The target is 2-methoxy-6-polyprenyl-1,4-benzoquinol methylase, mitochondrial, from Methanosarcinales archaeon ANME-1 ERB7.

Target sequence: MIDKLSWNGEGKALDIGTGSGGCAIKVAKKFPNSKVMGIDYWGKAWSYSIEVCEKNATAEGVGERTNFQKASAADLPFDDGEFDVAVSNFVFHEVRDAKAKREVVQEALRVLKNGGAFSFQDLFLSEKIYGEIEDLLKTIRDWGIEEVHFTNTADLVNISRILRIPGMLGEIGIIYGKK

Starting binder sequence: MTLAEELKKAFKEFIEMVKYLIKLKKNSDDPDSEEAREEFIEEIKNARRFFKRRLLTIIIDSAKQ

Structure prediction before any mutation:
């Protein structure tokens, strides 16, 4: 999903739900002039989880350009328009603090600069979680987002055939564009 | 790295987190208290959630290649 970013690599990126730093590190490696902030809730072991992220980032040669912080995706501790890029990978549907997962998408876009790029991968085809996909995309555009695109994860058929995981894999997609 | 190598690394990371959480509870002020038990259970649930997300990420990334 990082390949969907239309970005020159200059400035600051946010990885929402960074886990062990995976997506943040990938962004930092793909964009050598970027700085990346990774956030996650991590629970009570958050200091250990930050140390894991930092160790992983250092091991990949990007420790000086990555930072990691405890935060909730439902209420990001950042100003409007603070980041040039926002990414998230398979996180938004899990955010327990939010009653409506569309609000988590909106919060992620709040901290993105006008003209900033985004790429979010999640269970966006789940009508239980997000409602009808075309209505979701229209809602995002109605928030004032200039470019909103959607695609399925293209090779899920191969994974579904091997692993027999039809429900969840069929609901995965990428919402990407520019604010 | 292969799909198998990434899965093995993810599982190792999960096991190390569980070991850390066991040590954290063992070294707490009152490891047998109800509070310590409840915190441990919540942290184990968090570790499981991160592991599941890690696995799905590996699977999804493998599908794009």
């Amino acid at each position: 999903m990082i390949d969907k970013l239309s970005w020159n690599g200059e400035g600051k990126a946010l990885d929402i739900g960074t886990g062990s730093g995976g997506c943040a590190i990938k962004v930092a490696k793909k964009f050598p002039n970027s700085k990346v902030m990774g956030i996650d809730y991590w629970g009570k072991a958050w200091s250990y989880s930050i140390e894991v992220c930092e160790k992983n980032a250092t091991a990949e040669g990007v420790g000086e350009r990555t930072n990691f912080q405890k935060a909730s995706a439902a209420d990001l501790p950042f100003d409007d328009g603070e980041f040039d890029v926002a990414v998230s990978n398979f996180v938004f549907h899990e955010v327990r603090d939010a009653k409506a997962k569309r609000e988590v998408v909106q919060e992620a876009l709040r901290v993105l600069k006008n003209g900033g790029a985004f790429s979010f991968q999640d269970l966006f085809l789940s009508e239980k979680i997000y409602g009808e996909i075309e209505d979701l995309l229209k809602t995002i555009r109605d928030w004032g987002i200039e470019e909103v695109h959607f695609t399925n994860t293209a090779d899920l058929v191969n994974i579904s055939r091997i692993l027999r995981i039809p429900g969840m894999l069929g609901e995965i997609g990428i919402i990407y564009g520019k604010k | 790295m292969t799909l198998a190598e990434e899965l093995k690394k993810a599982f190792k990371e999960f096991i190390e987190m569980v070991k850390y959480l066991i040590k954290l509870k063992k070294n707490s002020d009152d490891p047998d208290s109800e509070e310590a038990r409840e915190e441990f259970i919540e942290e184990i649930k968090n570790a499981r959630r991160f592991f599941k997300r890690r696995l799905l990420t590996i699977i999804i990334d493998s599908a794009k290649q």

Every structure and outcome here is a computer prediction, with nothing measured in a lab.

## Round 1

Q: What does Glu39→Asp + Ile60→Val do to the starting binder?

A: It gives a better predicted binder, which becomes the parent for further mutations. Both sites lie in the binder's second helix. Asp39 keeps the salt bridge to target Lys44. The smaller Val60 still rests on target Phe90 and adds Ile172, perhaps fitting this hydrophobic patch more comfortably. Binder Lys52 also gains bonds to target His93 and Glu94.

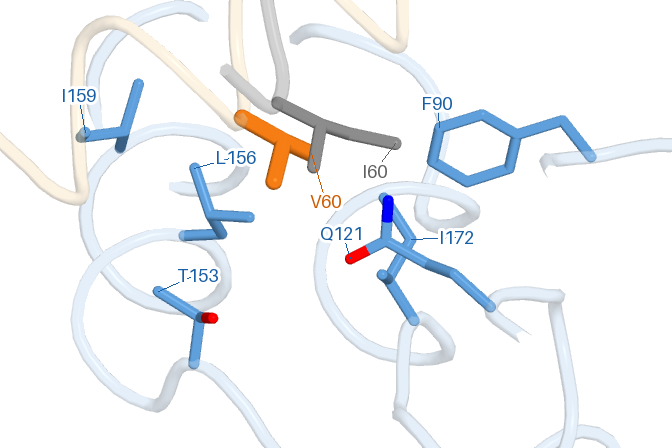
Ile60→Val near target Phe90 and Ile172, with the old side chain gray, the new one orange and target residues blue. Only one of the repeated predictions is pictured each time, with dashes for its possible hydrogen bonds; the description keeps to bonds found in a majority of the models.

## Round 2

Q: How does Glu13→Asn + Tyr20→Met + Asp61→Trp compare with the parent?

A: It is a poorer predicted binder and is dropped. In the first helix, Asn13 gives up a faint contact with target Ser20, and Met20 lacks the tyrosine's packing against target Tyr48. In the second, uncharged Trp61 cannot keep the salt bridge to target Lys26. Any of these losses could contribute.

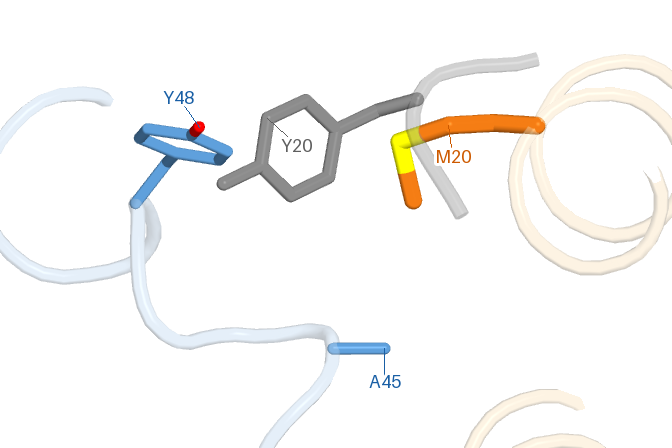
Tyr20→Met beside target Ala45 and Tyr48.

## Round 3

Q: What follows from Met17→Ser + Tyr20→Leu + Arg49→Gln?

A: Predicted binding is about level, so the parent stays. Binder positions 17 and 20 both leave target Tyr48, though Leu20 settles against Ala45. Gln49 gives up a salt bridge to target Glu94, but replaces a like-charge encounter with target Arg96 by a hydrogen bond and also bonds to the Glu94 backbone. Gains and losses may cancel.

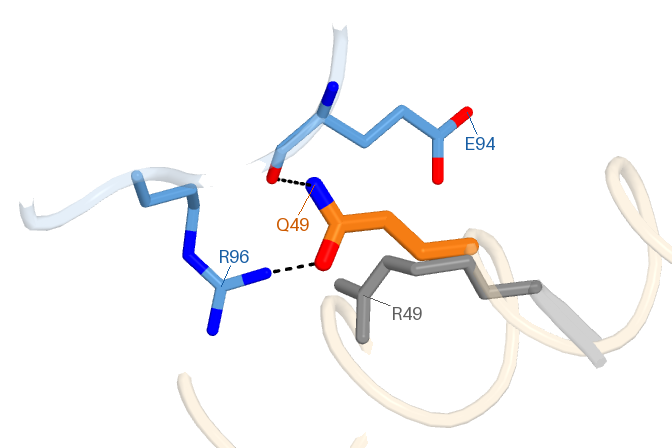
Arg49→Gln with target Glu94 and Arg96.

## Round 4

Q: What happens with Glu43→His + Lys52→Tyr + Thr57→Asn?

A: The variant is a far poorer predicted binder and is discarded. The model cannot place it reliably, so its contacts are unknown. In the parent, Glu43 bonds to the target backbone at Lys44 and Ala45, Lys52 to target His93 and Glu94, and Thr57 to target Asn89. Disturbing these polar links together may be too much.

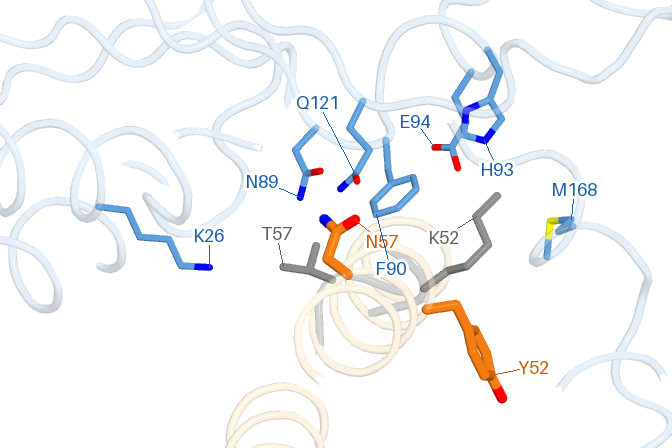
Lys52→Tyr + Thr57→Asn laid onto the parent's pose, near target Asn89, His93 and Glu94.

## Round 5

Q: Does Asp39→Gly + Glu43→Lys change the picture?

A: Predicted binding hardly moves, and the parent is retained. The binder does shift: both positions let go of target Lys44, and Lys43 lies against target Tyr48 instead. Binder Arg49 finds a salt bridge with target Asp40, and binder Asn46 bonds to the backbone of target Trp42. The new pose seems to compensate for the lost acidic contacts.

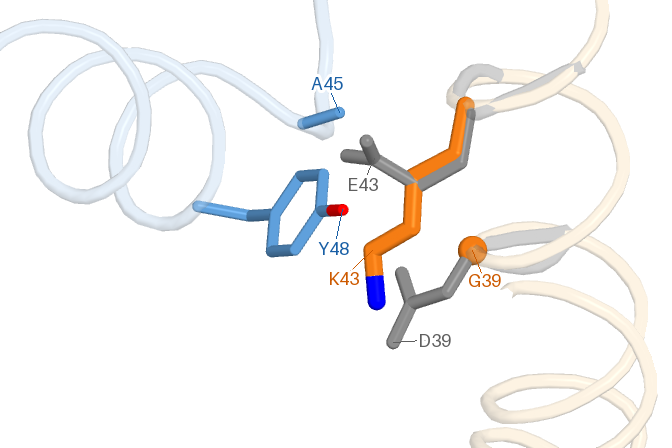
Asp39→Gly + Glu43→Lys near target Ala45 and Tyr48, with the old binder laid onto the new pose.

## Round 6

Q: What about Asp39→Glu alone?

A: The result is an equivalent predicted binder, so Asp39 remains. Either acid forms the salt bridge to target Lys44, and chain length seems unimportant. Because this restores the starting residue at no clear cost, round 1's gain probably comes from Val60.

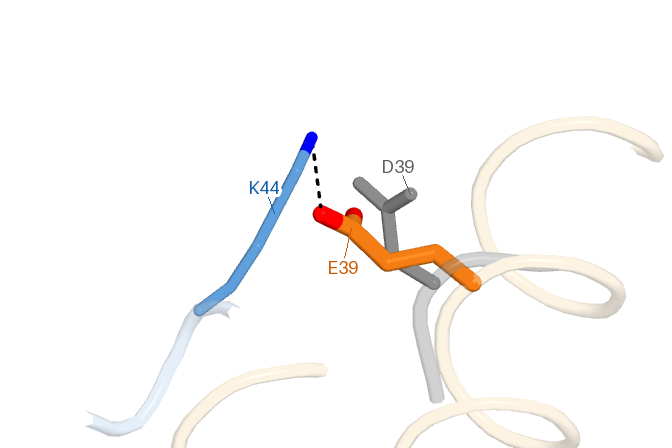
Asp39→Glu facing target Lys44.

## Round 7

Q: How does Phe50→Gln + Arg54→Glu fare?

A: This is a better predicted binder and the new parent. The phenylalanine lay against target Asp40 and Trp42, whereas Gln50 sits by Gly19. Position 54 goes from grazing target Ser20 to having no lasting partner. Binder Glu13 gains hydrogen bonds to target Ser20 and Asn56, although binder Arg49 and Lys52 each lose a polar link. A smaller, polar residue may suit the target's Gly19–Ser20 loop, but neither mutation is tested alone.

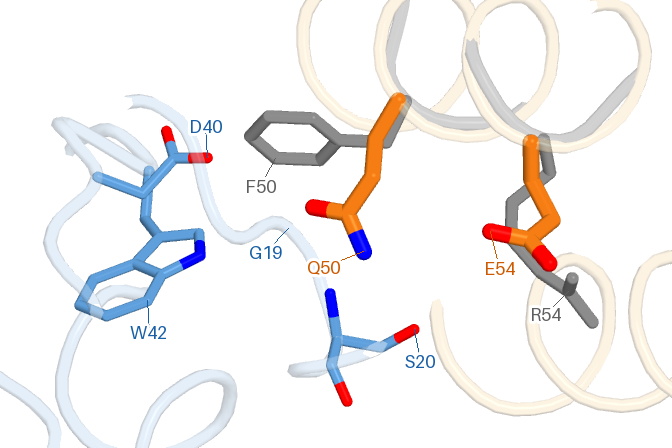
Phe50→Gln + Arg54→Glu near target Gly19, Ser20, Asp40 and Trp42.

## Round 8

Q: What is the effect of Glu43→Tyr + Leu56→Phe?

A: A much poorer predicted binder results, and it is set aside. Tyr43 still touches target Lys44 but loses the hydrogen bond to its backbone and the contact with Gly43. Phe56 meets target Phe90, as leucine did. Binder Glu13 also loses its bonds to target Ser20 and Asn56, suggesting that the bulky rings alter how the helices sit.

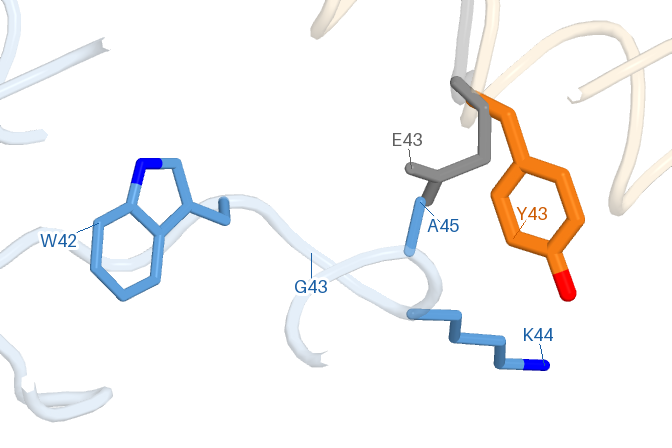
Glu43→Tyr beside the target loop from Trp42 to Ala45.

## Round 9

Q: Where does Glu13→Ala + Lys64→Glu leave the design?

A: It is neither a better nor a poorer predicted binder, and the parent stands. Ala13 cannot hydrogen-bond to target Ser20 or Asn56. Near the binder's end, Glu64 loses the lysine's bond to target Gln121 and only skims the surface. These bonds appear dispensable here.

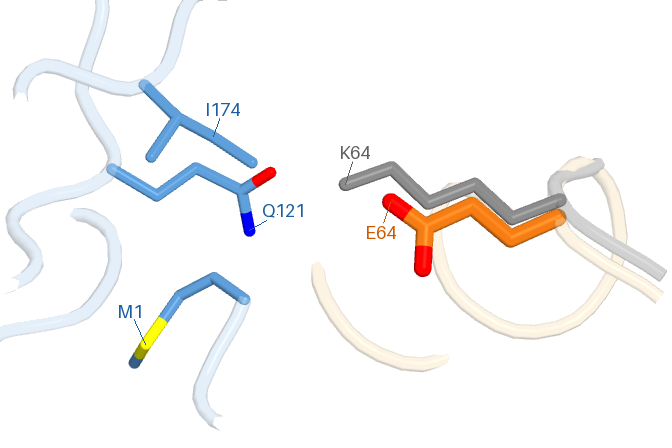
Lys64→Glu near target Met1, Gln121 and Ile174.

## Round 10

Q: What does Arg48→Thr do?

A: It makes a better predicted binder and is carried forward. Neither residue has a persistent target contact at this second-helix position, so the effect is presumably indirect. Binder Arg53 gains a salt bridge to target Glu94, which may help, though the contacts do not show how the mutation brings that about.

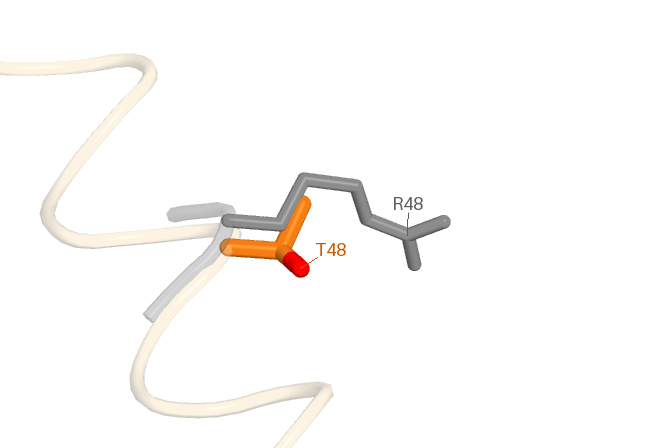
Arg48→Thr, with no target residue close enough to be drawn.

## Round 11

Q: How does Glu13→Gln perform by itself?

A: Predicted binding is essentially unchanged, so the parent keeps Glu13. The neutral amide holds the hydrogen bond to target Asn56 but not the one to Ser20. As in round 9, a negative charge seems unnecessary at this position.

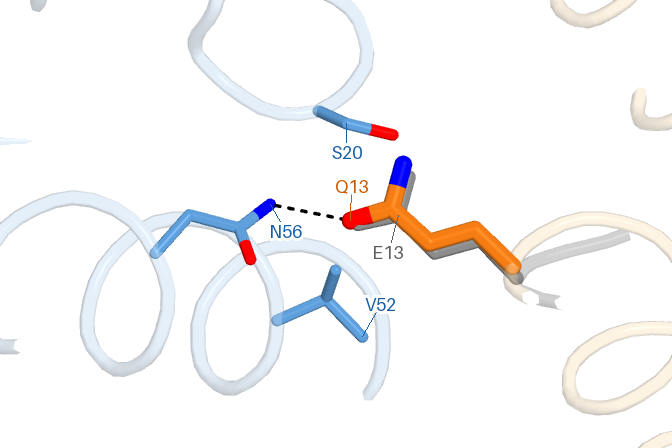
Glu13→Gln near target Ser20, Val52 and Asn56.

## Round 12

Q: And Glu13→Gln + Leu24→Met + Asn46→Leu?

A: Together they yield a better predicted binder, which takes over as parent. Gln13 bonds to target Ser20 and Asn56, as glutamate did. In the first helix, Met24 reaches target Ala45, where leucine had no stable partner. In the second, Leu46 lies against target Tyr41, where asparagine only brushed Trp42 and Gly43. Since Gln13 alone makes little difference, the added hydrophobic packing on this target loop is the likelier cause.

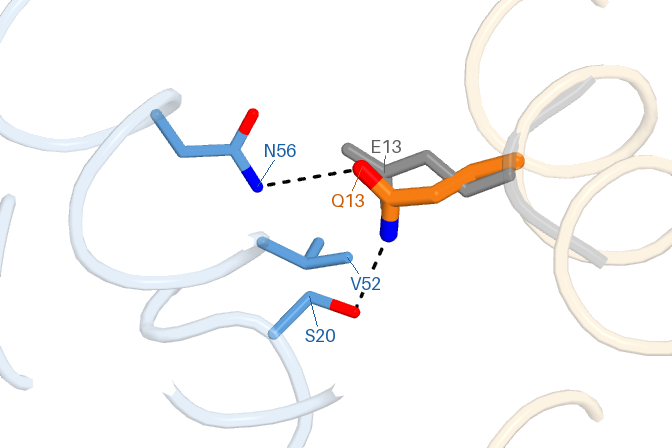
Glu13→Gln with target Ser20, Val52 and Asn56.

## Round 13

Q: What comes of Met24→Ile + Glu43→Pro + Leu46→Tyr?

A: The design is a far poorer predicted binder, and the parent is kept. Ile24 loses target Ala45. Pro43 loses the hydrogen bond to the backbone of target Lys44, and proline tends to distort a helix. Tyr46 touches target Tyr41 and Trp42 and bonds to Asp40, yet these contacts do not rescue the combination.

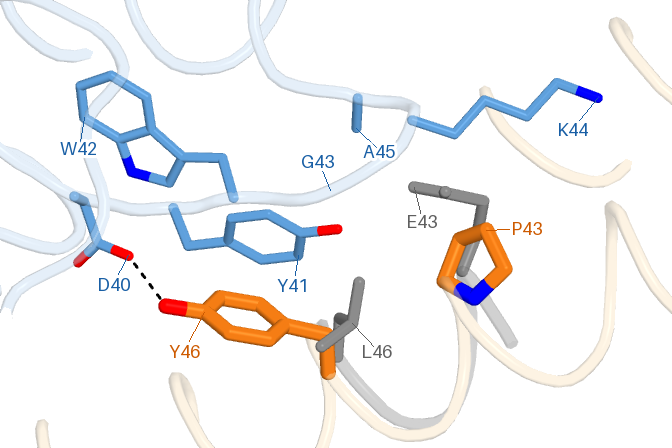
Glu43→Pro + Leu46→Tyr along the target stretch from Asp40 to Ala45.

## Round 14

Q: How does Gln13→His + Tyr20→Trp + Lys64→Phe turn out?

A: It is rejected as a much poorer predicted binder. His13 trades hydrogen bonds with target Ser20 and Asn56 for contact with Val52. Trp20 keeps target Ala45 and Tyr48, while Phe64 turns glancing contacts into packing against target Thr153 and Leu156. Binder Met24 slips from target Ala45 to Lys44. The larger rings may displace the binder, but the contacts do not clearly explain so large a drop.

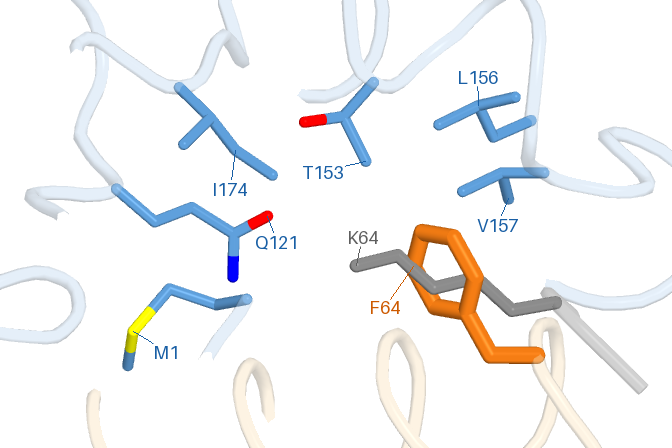
Lys64→Phe among target residues including Thr153 and Leu156.

## Round 15

Q: What does Glu16→Phe + Arg53→Leu change?

A: It produces a poorer predicted binder and is not adopted. Position 16 only grazes target Tyr48 with either residue. Arg53 formed salt bridges with target Asp40 and Glu94 while lying along Phe90 and Val91, and the short, uncharged leucine retains only a touch on Glu94. That loss is the probable cause, although the mutations are not tested separately.

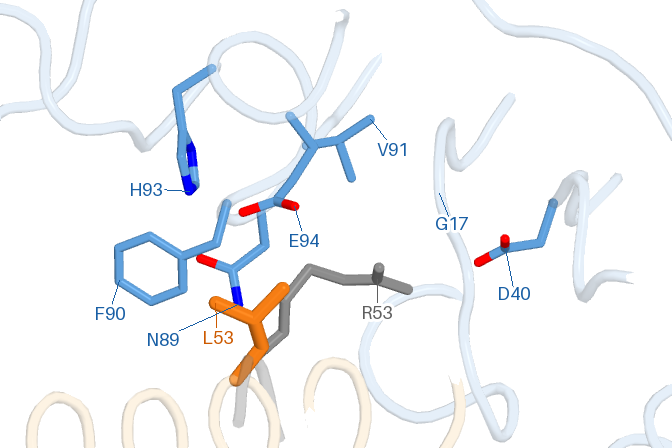
Arg53→Leu near target Asp40, Phe90, Val91 and Glu94.

## Round 16

Q: What results from Glu54→Trp + Leu56→Val?

A: This pair makes a far poorer predicted binder, leaving the parent in place. In this parent, Glu54 hydrogen-bonds to the side chain and backbone of target Ser20, which Trp54 merely brushes. Val56 still meets target Phe90, but binder Val60 loses hold of that ring. Lost polar bonds and looser packing may both matter.

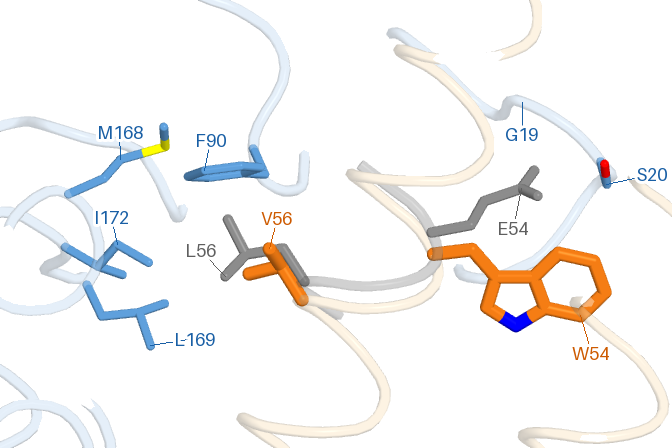
Glu54→Trp + Leu56→Val near target Gly19, Ser20 and Phe90.

## The design and its target

The best design comes from round 12 and is a far better predicted binder than the start, with a confidently modelled interface. It carries Glu13→Gln + Leu24→Met + Glu39→Asp + Asn46→Leu + Arg48→Thr + Phe50→Gln + Arg54→Glu + Ile60→Val.

Final sequence: MTLAEELKKAFKQFIEMVKYLIKMKKNSDDPDSEEAREDFIEEIKLATRQFKRELLTIIVDSAKQ

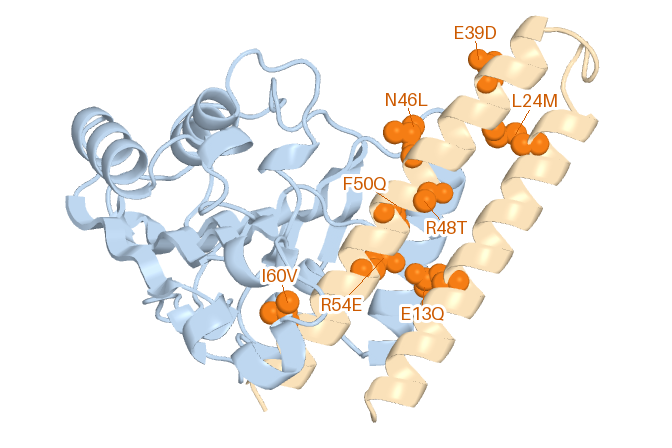
The final complex, with the target pale blue, the binder pale orange and side chains that differ from the start as orange spheres.

Q: What does this target want from a binder?

A: The predictions favor a second helix that combines charge pairing with compact hydrophobic packing. Binder Arg53 spans target Asp40 and Glu94, while Leu56 and Val60 rest on target Phe90. Polar binder residues surround them: Gln50 and Glu54 at target Ser20, Thr57 at Asn89, and Asp61 at Lys26. Threonine is favored over arginine at binder position 48, away from direct contact.

The target's Tyr41–Tyr48 stretch appears to suit hydrophobic partners, namely binder Met17, Tyr20, Met24 and Leu46. Binder Glu43 and either acid at 39 hold target Lys44, although a shifted pose can do without them. Binder position 13 accepts Glu, Gln or Ala.

The predictions argue against removing Arg53, resizing Leu56, putting proline in the second helix, or introducing rings at binder positions 43, 54, 61 and 64. Each caution comes from combined mutations, so the share of any one change remains uncertain.